Q: The target is a DUF2314 domain-containing protein from unclassified Myxococcales.

Target sequence: MIRTVLLASVLAVCVGCKGSKNDPVVSVSDTDPELNAAIAEAKRRWPEFVTAFNEGTGERFSAKYPFPKSTGSVEHVWLSVTTINADQVTGTLDNDPVGDIGHKRGETVTVPSKDISDWLYSVSGKNEMVGGFTIKVLLARERR

Starting nanobody, numbered sequentially: EVQLVESGGGLVQAGGSLRLSCVASGITFGLLFMAWYRQPPGNERDWVATIMFDSTEYADSVKGRFTVSRDNAKNTLYLQMNSLEPEDTATYYCWDLFNNIWGQGTLVTVSS

A: All structures and binding effects here are model predictions, and experiments might show otherwise.

Q: The binder's Thr28, in CDR1, makes a backbone hydrogen bond to target Asn95. What does T28S do?

A: It is predicted to be harmless, with no gain, and is not kept. The pose shifts: Ser28 only grazes target Asp94 and Asn95, while binder Thr50 meets target Leu139, perhaps compensating.

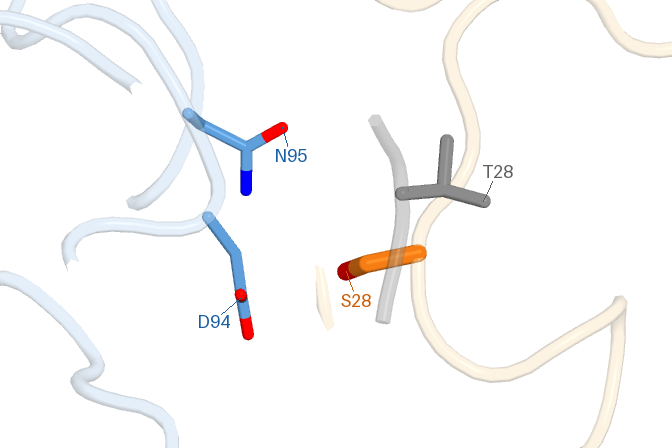
T28S beside Asp94 and Asn95, with the old side chain gray, the new one orange and target residues blue. Throughout, dashed lines are the polar contacts of just the one model drawn; only those that persist from model to model count as bonds in the text.

Q: Phe33, in CDR1, packs against target Leu120 and Met129. What about F33N?

A: This is expected to enhance affinity, and becomes the running best. Asn33 only brushes those residues and Ile135, but the pose shifts, adding hydrogen bonds from the CDR1 backbone to target Asp96 and Arg105. A smaller side chain may let the loop settle closer.

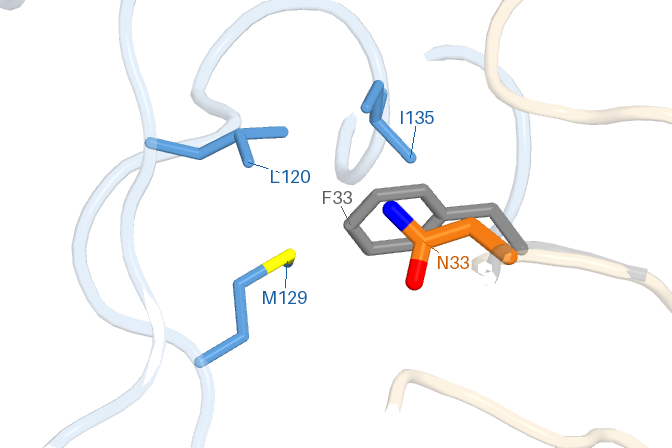
F33N with target Leu120, Met129 and Ile135.

Q: Phe29, also in CDR1, rests on target Arg60 and Asp94. How does F29I fare?

A: Predicted affinity is about unchanged, so Phe29 stays. Ile29 keeps only the Asp94 contact, suggesting the ring contributes little.

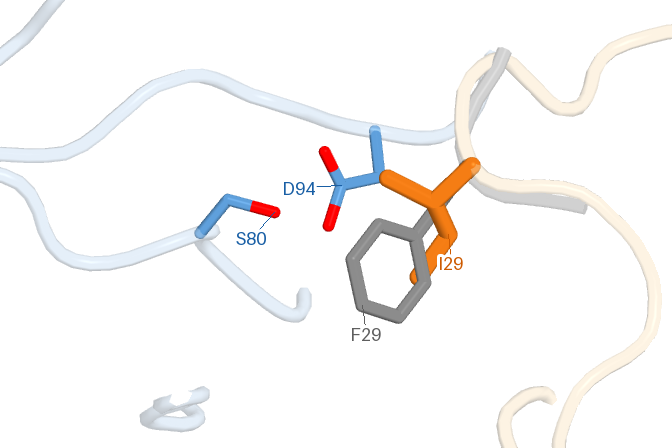
F29I near target Ser80 and Asp94, with the old binder overlaid on the new pose.

Q: What about G26V, T28I, F29E and T56N together? Gly26 and Thr28 hydrogen-bond to the backbones of target Asp96 and Asp94, Phe29 touches Arg60 and Asp94, and CDR2's Thr56 has no stable contact.

A: The set is predicted to be very harmful and is dropped. No reliable pose emerges. Glu29 might repel Asp94, or Val26 strain the loop, but neither edit is isolated.

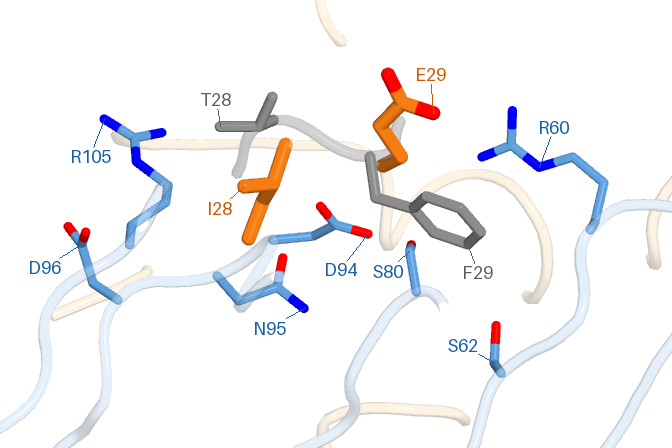
F29E and T28I on the earlier pose, near target Arg60, Asp94, Asn95 and Arg105.

Q: CDR1's Leu32 lies against target Arg60. What happens with L32Y?

A: It is expected to enhance affinity greatly, making a new running best. Tyr32 both packs against Arg60 and hydrogen-bonds to it, a pairing that probably suits arginine's flat, polar tip. Binder Phe53 and Asp54 also gain contacts with target Asn127, although the CDR1 bonds to Asp96 and Arg105 disappear.

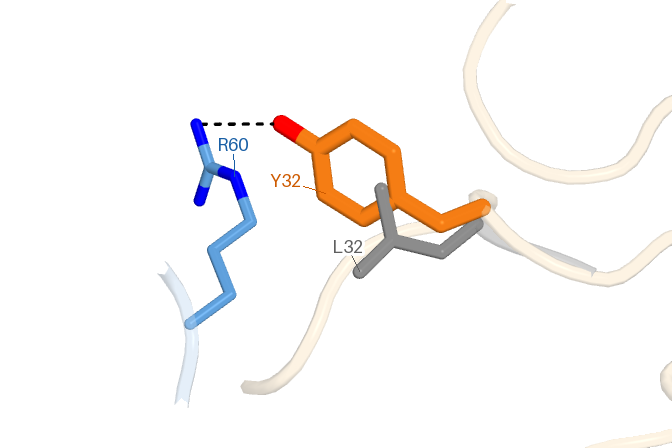
L32Y with target Arg60, the old binder overlaid on the new pose.

Q: How about T28V, F53R, L97I and N100L? Thr28 contacts target Asp94 and Arg105, and CDR2's Phe53 covers Leu120, Ser122, Asn127 and Met129. In CDR3, Leu97 touches target Ile135 and Leu139, and Asn100 touches Leu138.

A: Together they are expected to reduce affinity sharply, and are discarded. The model cannot place the binder with confidence. Putting a charge on Phe53's partly hydrophobic patch is one possible cause among several.

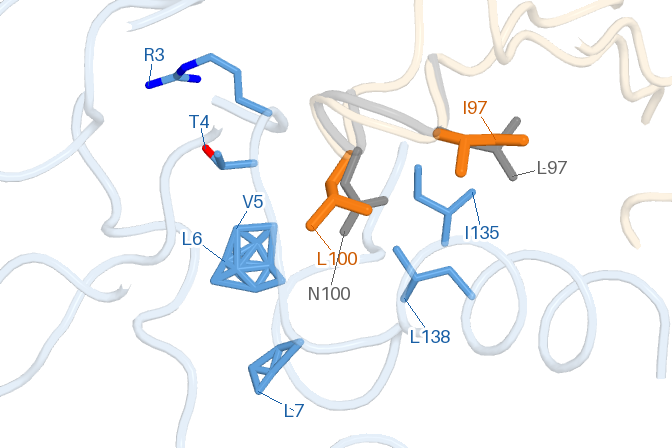
N100L and L97I on the earlier pose, near target Ile135 and Leu138.

Q: And F53L alone, changing the ring that covers target Leu120, Ser122, Asn127 and Met129?

A: This is predicted to be very harmful, so Phe53 stays. With no dependable pose, the reason is an inference: leucine is hydrophobic too, but may lack the breadth to span this patch.

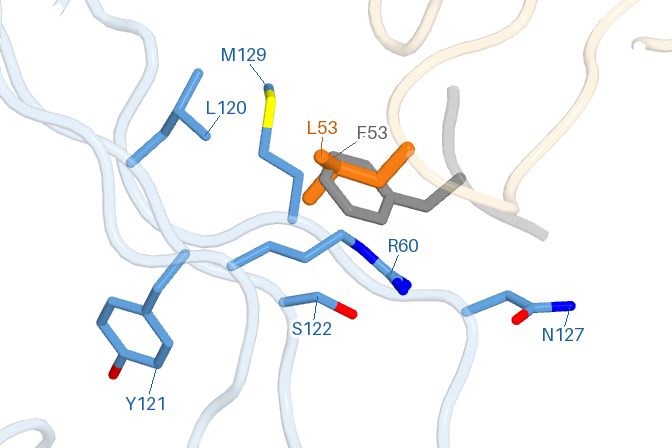
F53L with target Leu120, Ser122, Asn127 and Met129.

Q: Phe98, in CDR3, packs against target Ser62, Trp78 and Leu120, with a backbone hydrogen bond to Trp78. What does F98K do?

A: The edit is predicted to be helpful and joins the running best. Lys98 keeps the Trp78 contacts, touches Ile135, hydrogen-bonds to Ser62 and forms a salt bridge with Asp94. Its hydrocarbon stem probably stands in for the ring while its charged tip reaches polar partners. Binder Gly26 also regains its bond to target Asp96.

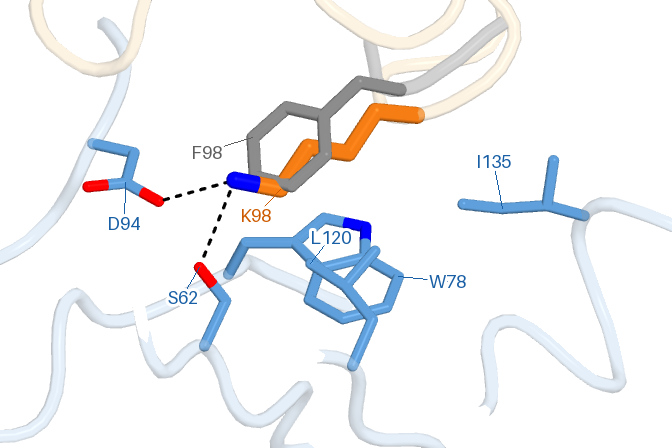
F98K with target Ser62, Trp78, Asp94, Leu120 and Ile135.

Q: Asn100 now touches target Asn22 and Leu138. What about N100D?

A: It is predicted to be harmless but no improvement, and is set aside. Asp100 touches target Val5 and Leu138, and its charge finds no evident partner.

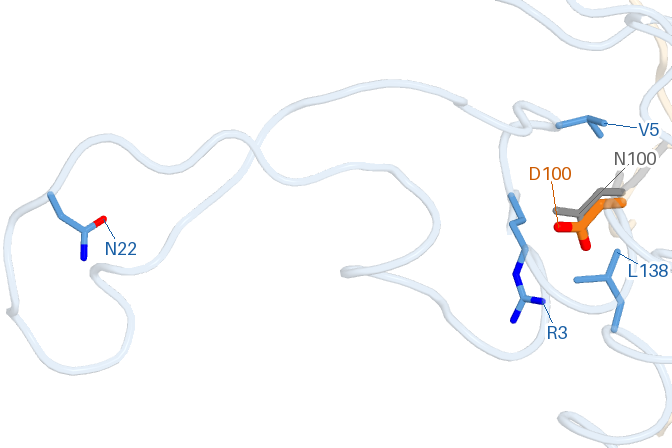
N100D with target Val5, Asn22 and Leu138.

Q: CDR3's Trp95 sits against Leu138, Leu139 and Glu142 on a target helix. How does W95A fare?

A: A large drop in affinity is expected, and Trp95 is retained. No convincing pose is found, probably because alanine cannot fill the space the indole occupies against the helix.

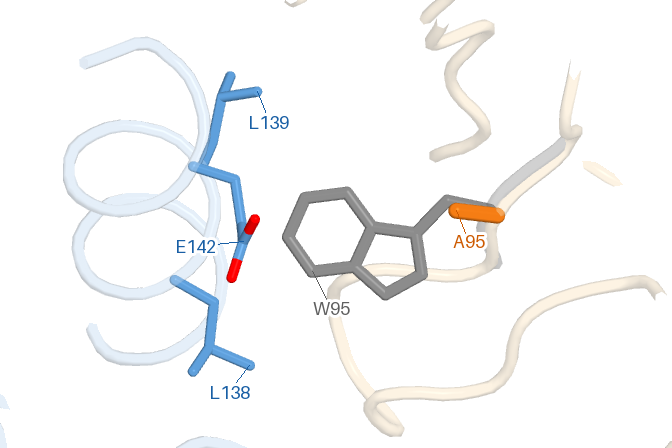
W95A on the earlier pose, with target Leu138, Leu139 and Glu142.

Q: Asp54, in CDR2, packs against target Asn127 and hydrogen-bonds to it, including backbone to backbone. What about D54L?

A: It is predicted to be very harmful and is not adopted. Leu54 still touches Asn127, but the hydrogen bonds vanish. This target loop appears to need a polar partner.

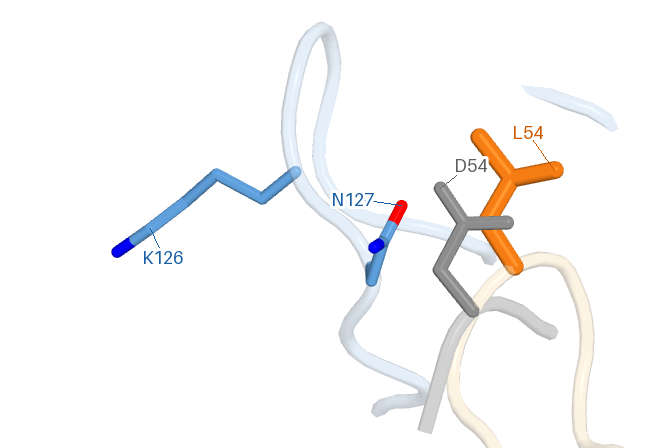
D54L with target Lys126 and Asn127.

Q: What if T28E, F53P, D54K and K98D come together? Thr28 bonds to target Asp94's backbone, Phe53 covers the Leu120 patch, Asp54 bonds to Asn127, and Lys98 engages Ser62, Trp78, Ile135 and Asp94.

A: They are expected to reduce affinity severely, leaving the running best in place. There is no trustworthy pose. The ring at 53 is gone and Asp98 would face the like-charged Asp94, though the blame cannot be divided.

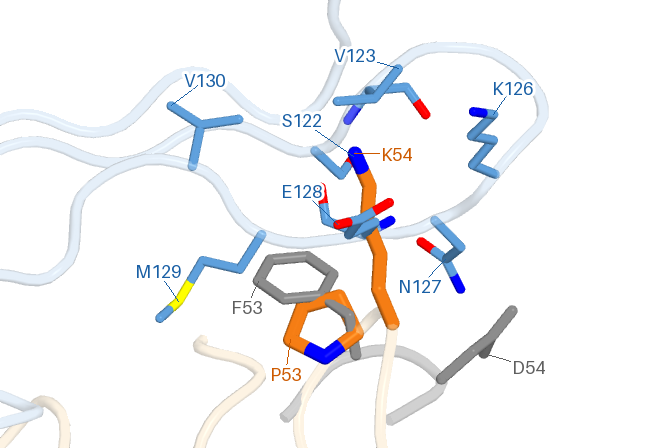
F53P and D54K on the earlier pose, near target Ser122, Lys126, Asn127 and Met129.

Q: And T28D, F29G, L97I and N100D? Thr28 bonds to target Asp94's backbone, Phe29 touches Arg60 and Asp94, Leu97 touches Ile135 and Leu139, and Asn100 touches Asn22 and Leu138.

A: This combination is expected to enhance affinity, and all four edits carry forward. Asp28 keeps the backbone bond and adds a salt bridge to target Arg105. Gly29 makes no lasting contact, Ile97 keeps both partners, and Asp100 stays on Leu138. Binder Lys98 trades its Ser62 bond for packing against Leu120. The new salt bridge is a plausible contributor, but no variant isolates it.

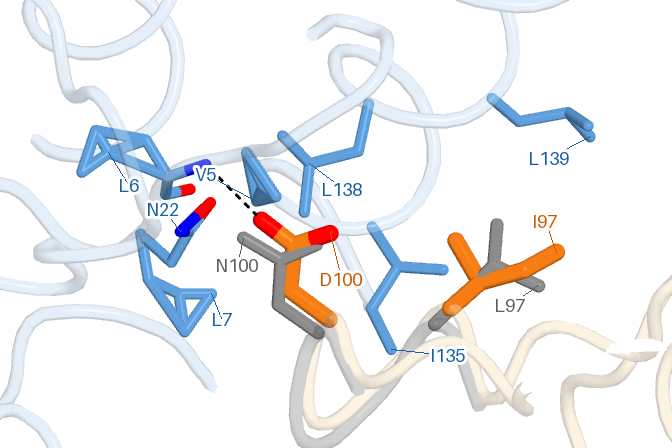
N100D and L97I near target Asn22, Ile135, Leu138 and Leu139.

Q: Trp95 still lies against target Leu138, Leu139 and Glu142. What does W95R do?

A: It is predicted to be harmful and is left out. Arg95 touches Glu142 and hydrogen-bonds to Leu138's backbone, but no longer packs against the leucines. Binder Tyr37 also loses its bonds to the backbone of target Glu142 and Arg143. Arginine's length may preserve more than alanine does, without replacing a broad hydrophobic face.

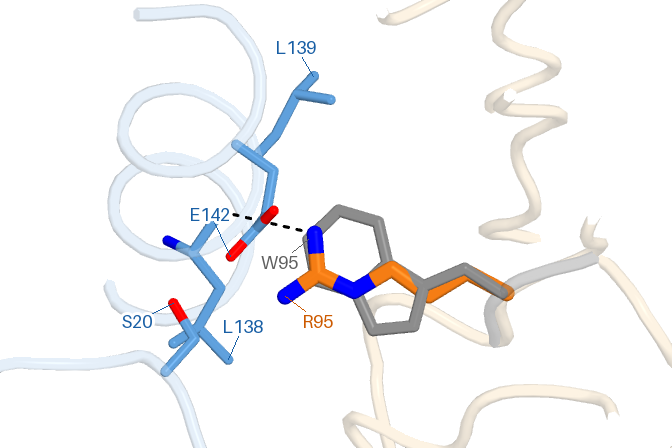
W95R with target Leu138, Leu139 and Glu142.

Q: CDR3's Asn99 only skims target Trp78 and Asn95. What about N99Q?

A: No real change in affinity is expected, so Asn99 remains. The longer Gln99 packs against Asn95, and binder Lys98 recovers its bond to target Ser62, apparently with little net benefit.

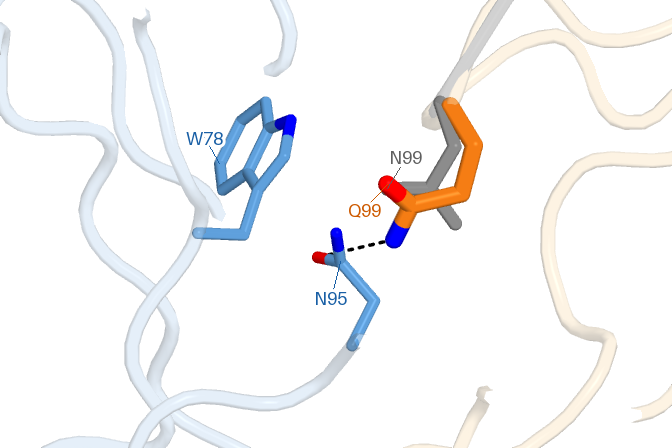
N99Q with target Trp78 and Asn95.

Q: Ile97 packs against target Ile135 and Leu139. How does I97P fare?

A: It is expected to reduce affinity, and Ile97 stays. Pro97 touches the same residues, but binder Val2 loses target Asp96 and Tyr37 loses its bond to Arg143. Proline's constrained backbone may subtly alter how the binder sits.

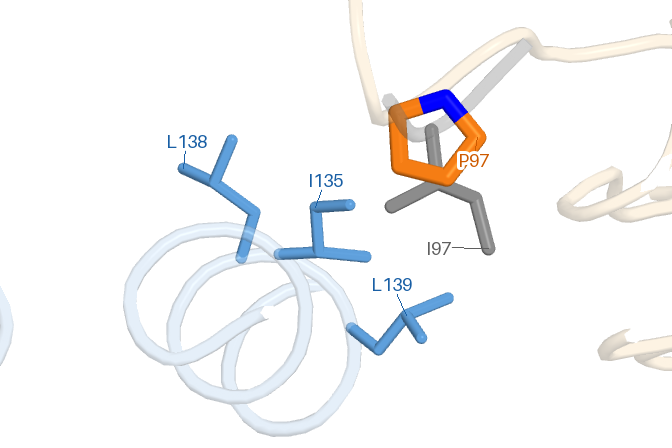
I97P with target Ile135, Leu138 and Leu139.

Q: What about I27F, F53L, E57L and I97T? CDR1's Ile27 grazes target Asp94, Asn95 and Arg105, Phe53 covers the Leu120 patch, CDR2's Glu57 forms a salt bridge with Arg143, and Ile97 touches Ile135 and Leu139.

A: The prediction is that they are very harmful, and none is kept. No credible pose results. F53L had a similar effect alone and could be enough, so little can be inferred about the others.

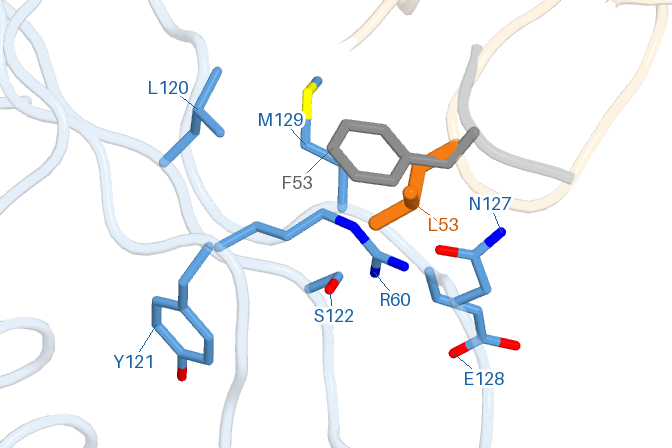
F53L on the earlier pose, with target Leu120, Ser122, Asn127 and Met129.

Q: And G26M, D28E, Y32H and F53V? Gly26 bonds to target Asp96, Asp28 engages Asp94 and Arg105, Tyr32 holds Arg60, and Phe53 covers the Leu120 patch.

A: Affinity is expected to fall steeply, so the running best stands. The binder's placement is uncertain. Shrinking Phe53 fits the earlier pattern, but the CDR1 edits may matter too.

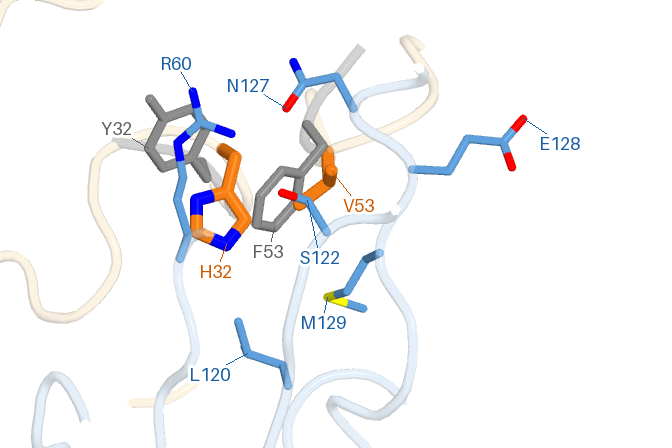
F53V and Y32H on the earlier pose, near target Arg60, Leu120, Asn127 and Met129.

Q: Which design is best overall?

A: The one carrying T28D, F29G, L32Y, F33N, L97I, F98K and N100D. It is expected to bind far more strongly than the start, and its interface is predicted with confidence.

Its sequence: EVQLVESGGGLVQAGGSLRLSCVASGIDGGLYNMAWYRQPPGNERDWVATIMFDSTEYADSVKGRFTVSRDNAKNTLYLQMNSLEPEDTATYYCWDIKNDIWGQGTLVTVSS

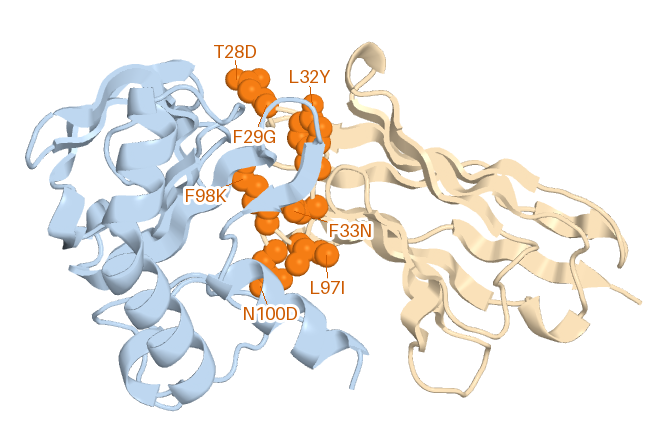
The final complex, with the target pale blue, the binder pale orange and side chains that differ from the start as orange spheres.

Q: What does this target want from a binder?

A: The predictions favor broad aromatic side chains at two binder positions: Phe53 over target Leu120 and Met129, and Trp95 against the helix bearing Leu138 and Leu139. Leucine or isoleucine at 97 packs against the same helix, while framework Tyr37 bonds to its backbone.

They also favor matched polar partners: Tyr32 for target Arg60, Asp54 for Asn127, and Lys98 lying along Trp78 to reach Asp94. Asp28 pairs with target Arg105, though its own contribution is uncertain. Asparagine is preferred to phenylalanine at 33, and positions 29, 99 and 100 tolerate some change.

The edits to avoid, by these predictions, are those that give up the rings at 53 or 95, put a hydrophobic side chain at 54, or place proline at 97.